# Shaping a minibinder for an SRPBCC domain-containing protein

A tryptophan on a β-strand, grouped with other aromatic side chains, marked the site addressed on this target, an SRPBCC domain-containing protein from Sphingomonadaceae. The binder was a 91-residue miniprotein. All structures here were computed, so every effect on binding is a prediction, not a measurement.

Target sequence: MTAIGEDSLTITRHFAHPPEKVFAAFASAEAIAQWLAPHNSISLTVEAFHFASEGAYRFCYAKPDEGDLHLEGRFLTIDRPRRLSFSWCWLPPDIHAGIKSLVEIDFAPVPQGTKLTLHHSRLAELNMPQRHAEGWLGALGRLEQLLATKS

Starting binder: MRYRVRGRISEDGKEAILTDENGREYRYDANLIARGLEEAGLIRPDMSPEERRRVLERATQLVARAAGYLPPEEFNRAFWRLLRRLLSGPF

At the outset, the binder's last residue, Phe91, lay against target Tyr61, Trp88, Trp90, His132, Gly135 and Trp136. Leucines from the binder's second and third helices and a loop covered another patch, around target Ile95 and Leu126. Each candidate was built from and compared with the working design, the best binder up to that point.

## 1. L86Y

Provided L86Y was present, the binder's predicted hold on the target stayed about the same. Leu86, in the binder's third helix, had packed against target Ile95 and Leu126. Tyrosine kept Ile95, reached target His96 and Arg131, and hydrogen-bonded to target Asn127. Losing Leu126 and some packing elsewhere may have offset those gains. The replacement was not kept.

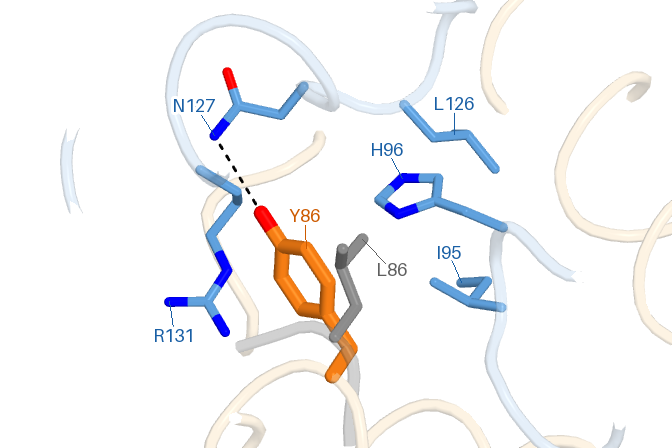
L86Y beside target Ile95, His96, Leu126, Asn127 and Arg131, with the old side chain gray, the new one orange and target residues blue. These views use one predicted model apiece and draw its polar contacts as dashes; the text follows the consensus of the predictions, so the two can differ.

## 2. A66P+S88R+F91R

With A66P+S88R+F91R, the binder was expected to bind far less avidly. Binder Ser88 had hydrogen-bonded to target Glu66, while Phe91 had occupied the aromatic cluster. The candidate could not be placed reliably, so its contacts were unknown. A charge in place of the phenyl ring and a proline in the second helix were both plausible causes.

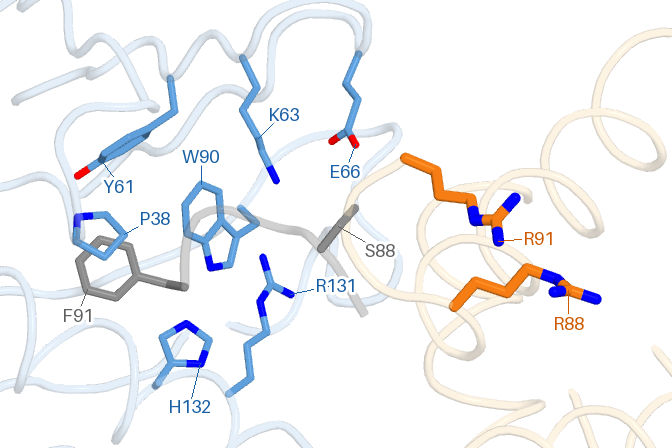
F91R and S88R overlaid on the earlier pose, near target Tyr61, Lys63, Glu66 and Trp90.

## 3. L37A+R52K+L62Q

In silico, L37A+R52K+L62Q lowered affinity, and no dependable binding arrangement emerged. Of these binder residues, only Leu62 in the second helix had made steady contact, against target Glu125 and Leu126. Polar glutamine may have suited that patch poorly, although shortening Leu37 could also have loosened the binder's own fold.

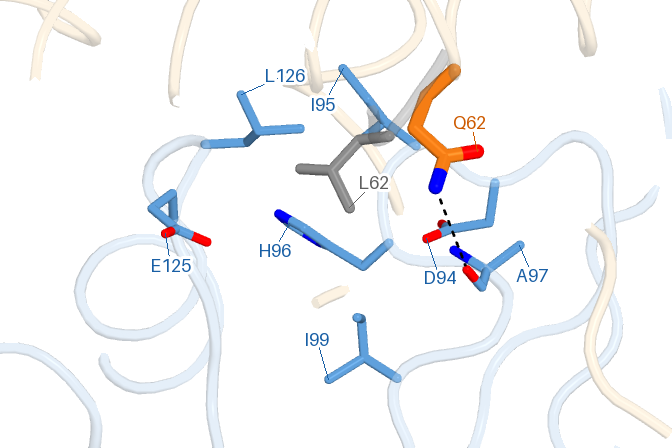
L62Q near target Ile95, His96, Glu125 and Leu126.

## 4. A66E+S88N+P90I

As for A66E+S88N+P90I, the prediction was looser binding, with an uncertain placement. Pro90 in the binder's tail had rested on target Ile42, Tyr61, Leu69 and Trp90, and binder Ser88 had bonded to target Lys63 and Glu66. Binder Ala66 had grazed the loop carrying target Asp94, which a glutamate might repel. These effects could not be separated.

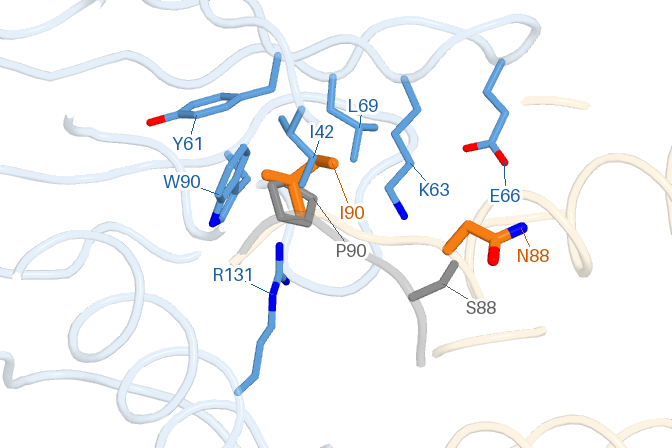
P90I and S88N with target Ile42, Tyr61, Lys63, Glu66 and Trp90.

## 5. V55F+L82F+P90Q

Once V55F+L82F+P90Q was present, the computed hold loosened greatly. Binder Val55 had only brushed target Leu126, while Leu82 in the third helix had sat against target Pro93 and Ile95. Larger rings may have crowded those surfaces, or glutamine may have unsettled the tail, but no reliable complex was available to tell.

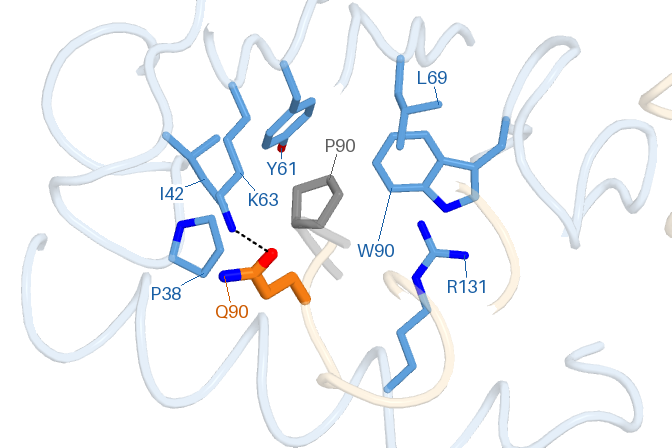
P90Q among target Ile42, Tyr61, Leu69 and Trp90.

## 6. R65L+R85I+F91Y

With R65L+R85I+F91Y, predicted binding was much less avid, and the binder had no well-defined position. Its Arg65 and Arg85 had merely skimmed the target, which made Phe91 the likelier source of the loss. Tyrosine adds only a hydroxyl, yet burying one without a partner can be costly. The loss of the two arginines could also have contributed.

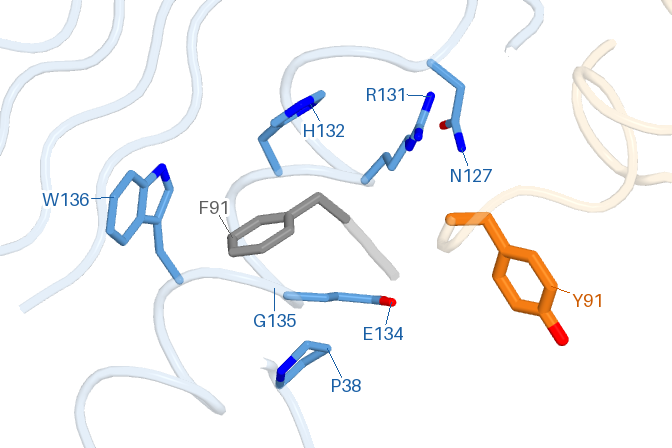
F91Y superimposed on the earlier pose, beside target Arg131, His132, Gly135 and Trp136.

## 7. L42Y+R65H+F91H

In silico, L42Y+R65H+F91H reduced affinity sharply and left the new contacts unresolved. Leu42, in a binder loop, had touched target Leu126 and Asn127, while binder Arg65 had been peripheral. Histidine preserved a ring at position 91, but a smaller, more polar one that probably matched the aromatic cluster less well.

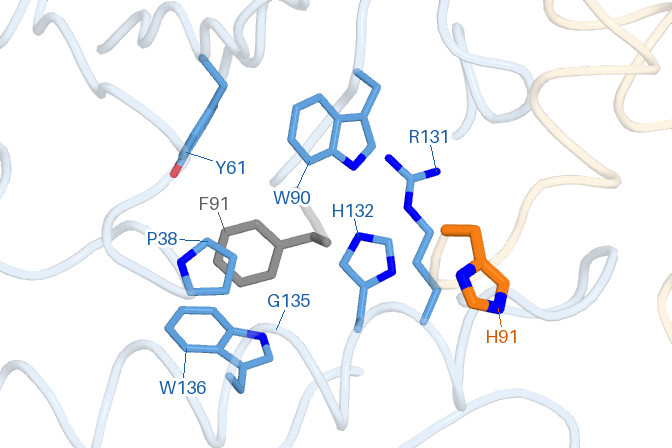
F91H laid onto the earlier pose, with target Tyr61, Trp90, His132 and Trp136.

## 8. R65I+P90G+F91L

Regarding R65I+P90G+F91L, the model indicated far looser binding and offered no trustworthy arrangement. Beyond the lightly engaged Arg65, the replacements altered both terminal residues of the binder. Glycine would free a backbone that proline had restrained, and leucine, though hydrophobic, lacks the flat face of phenylalanine. The starting binder remained the working design.

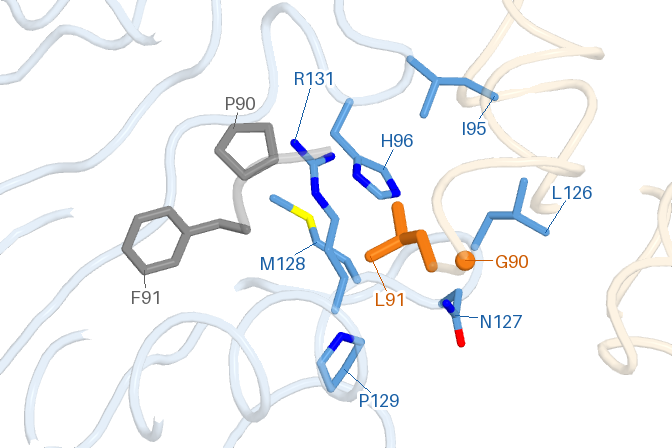
F91L and P90G overlaid on the earlier pose, with target Ile95, Leu126, Asn127 and Arg131.

## 9. R85H

Provided R85H was present, the predicted hold tightened greatly. Arg85, in the binder's third helix, had hovered at the edge of target Gly67, Asp68, Leu69 and Pro93. Histidine packed against Leu69 and hydrogen-bonded to target Glu66, which lost its bond to binder Ser88.

Elsewhere, binder Val63 met target Ile95, binder Arg65 bonded to the Ile95 backbone, and binder Tyr69 reached target Pro92. The compact ring may therefore have let the binder seat more closely. As the only replacement, R85H earned the credit, and this candidate became the working design.

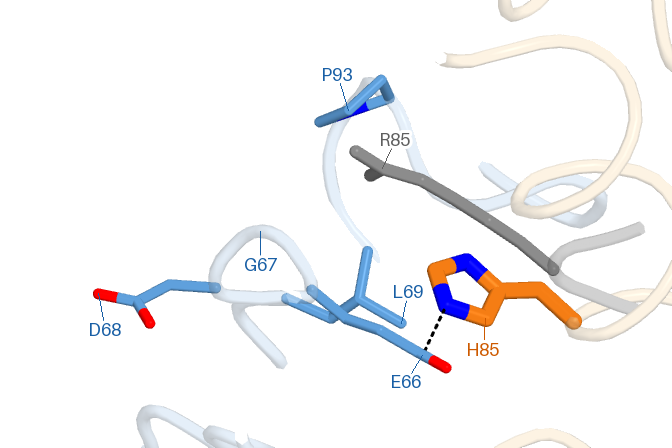
R85H with target Glu66, Gly67, Asp68, Leu69 and Pro93.

## 10. L62F+R65T+F91L

With L62F+R65T+F91L, the binder was predicted to bind much less avidly, in no settled orientation. Its Leu62 had lain against target Ile95, Glu125 and Leu126, where phenylalanine might be too bulky. Threonine was probably too short to keep the bond from binder Arg65 to the Ile95 backbone. Leucine again replaced Phe91, whose contacts now included target Leu36 and Pro38.

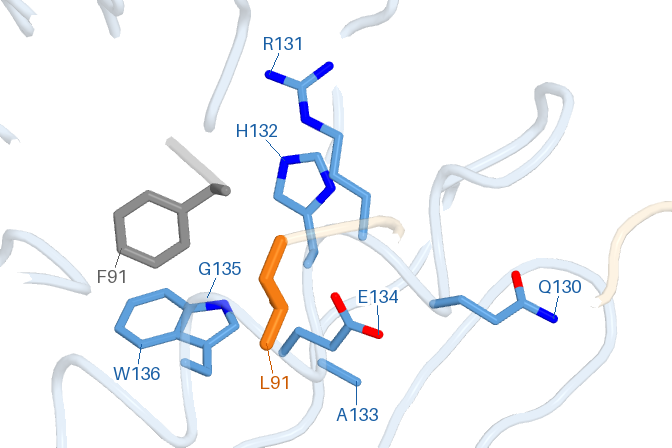
F91L superimposed on the earlier pose, near target Arg131, His132, Gly135 and Trp136.

## 11. A66K+P90F+F91V

In silico, A66K+P90F+F91V caused a large drop in affinity and gave no credible complex. Binder Ala66 now rested on target Ile95, perhaps leaving little room for lysine. In the tail, valine was probably too small to stand in for Phe91, and a phenylalanine one position earlier did not rescue the candidate.

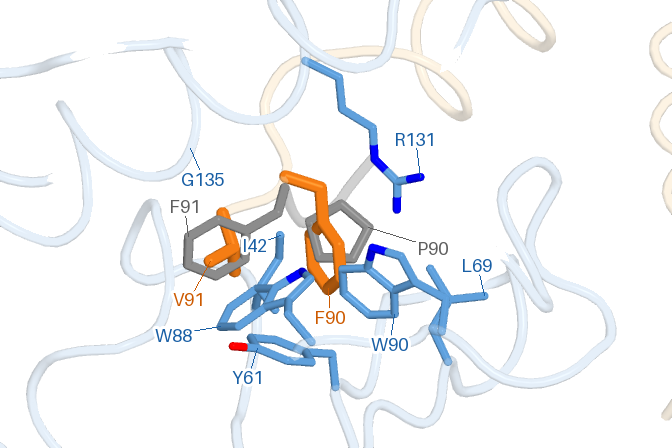
F91V and P90F among target Ile42, Tyr61, Trp88 and Trp90.

## 12. R58Q+R81I+F91Q

In the case of R58Q+R81I+F91Q, modelled binding was far looser and its geometry uncertain. Binder Arg58 had formed a salt bridge with target Glu125, and binder Arg81 had lain against target Glu66. The candidate thus removed positive charges beside acidic residues while exchanging the terminal ring for a polar amide. Any of these changes could have hurt.

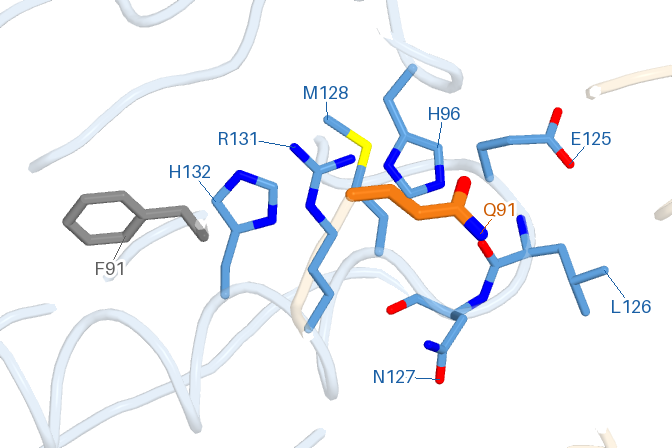
F91Q laid onto the earlier pose, with target Glu125, Leu126, Arg131 and His132.

## 13. L70F+F75R+S88H

When L70F+F75R+S88H was present, the computed hold tightened. None of the replaced binder residues had been in steady contact with the target. Afterward, Phe70 reached from its loop to target Pro93, while Arg75 and His88 in the third helix remained unengaged. Aromatic rings pack well against proline, a plausible but unisolated source of the gain. Binder His85 lost its hydrogen bond to target Glu66, yet all three replacements were carried forward.

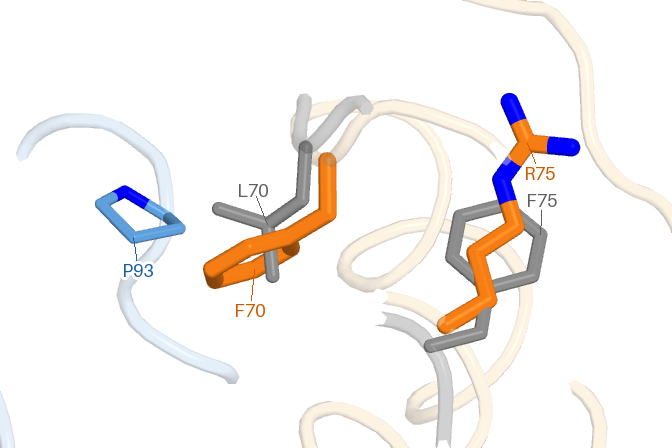
L70F and F75R shown with target Pro93.

## 14. L42S

With L42S, the binder was expected to bind much as before. Its Leu42 had packed against target Leu126 and Asn127, whereas serine hydrogen-bonded to Asn127. The polar contact apparently compensated for the lost packing, suggesting that this loop position did not require a hydrophobic side chain. The working design kept leucine.

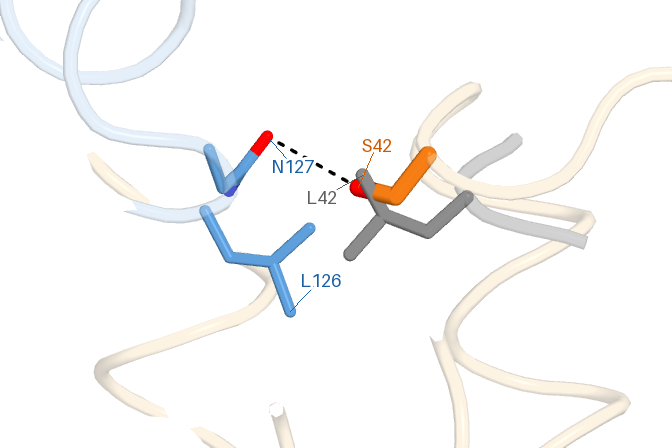
L42S beside target Leu126 and Asn127.

## 15. R6E+V63I+P90R

In silico, R6E+V63I+P90R raised affinity. Binder Pro90 had by now been touching target Pro38 and Ile42. Arginine kept Pro38 and extended to target His39 and Glu134, whose negative charge may have suited it, although no salt bridge appeared. The backbone of binder Phe91 also gained a hydrogen bond to target Lys63.

Position 6, in the binder's first strand, had no steady target contact before or after. Binder Ile63 only grazed target Ile95, where valine had packed, and binder Leu62 lost target Leu126. The contacts pointed toward Arg90, but it was never tested alone. All three replacements were kept.

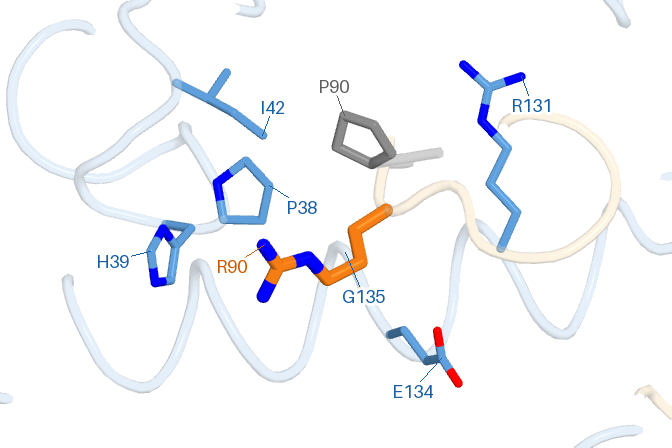
P90R with target Pro38, His39, Ile42 and Glu134.

## The resulting binder

The last candidate was the best overall, with a confidently modelled interface and far better predicted binding than the start. It carried R6E+V63I+L70F+F75R+R85H+S88H+P90R.

Final binder: MRYRVEGRISEDGKEAILTDENGREYRYDANLIARGLEEAGLIRPDMSPEERRRVLERATQLIARAAGYFPPEERNRAFWRLLRHLLHGRF

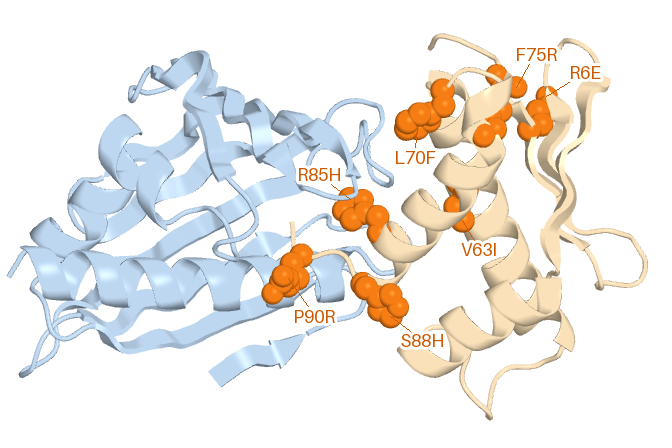
The whole final complex, with the target pale blue, the binder pale orange and side chains that differ from the start as orange spheres.

## What the target wanted from a binder

The predictions favored phenylalanine at binder position 91, set among target Tyr61, Trp88, Trp90, His132 and Trp136. Every candidate with arginine, tyrosine, histidine, leucine, valine or glutamine there fared far worse, although each carried other replacements too. The clearest single preference was for histidine over arginine at position 85, which ended beside target Lys63 and Glu66.

Around these, the favored design placed leucines 62, 82 and 86 against target Ile95, and aromatic rings at 69 and 70 against the target's Pro92 and Pro93 segment. Binder arginines 58, 81 and 90 lay beside target Glu125, Glu66 and Glu134, respectively. Serine at 42 and tyrosine at 86 were tolerated without benefit.

The predictions argued most strongly against replacing Phe91. More tentatively, since the evidence came from combined replacements, they discouraged glutamine at binder position 62, phenylalanine at 62 or 82, proline or a charge at 66, and removal of the arginines facing the target's glutamates.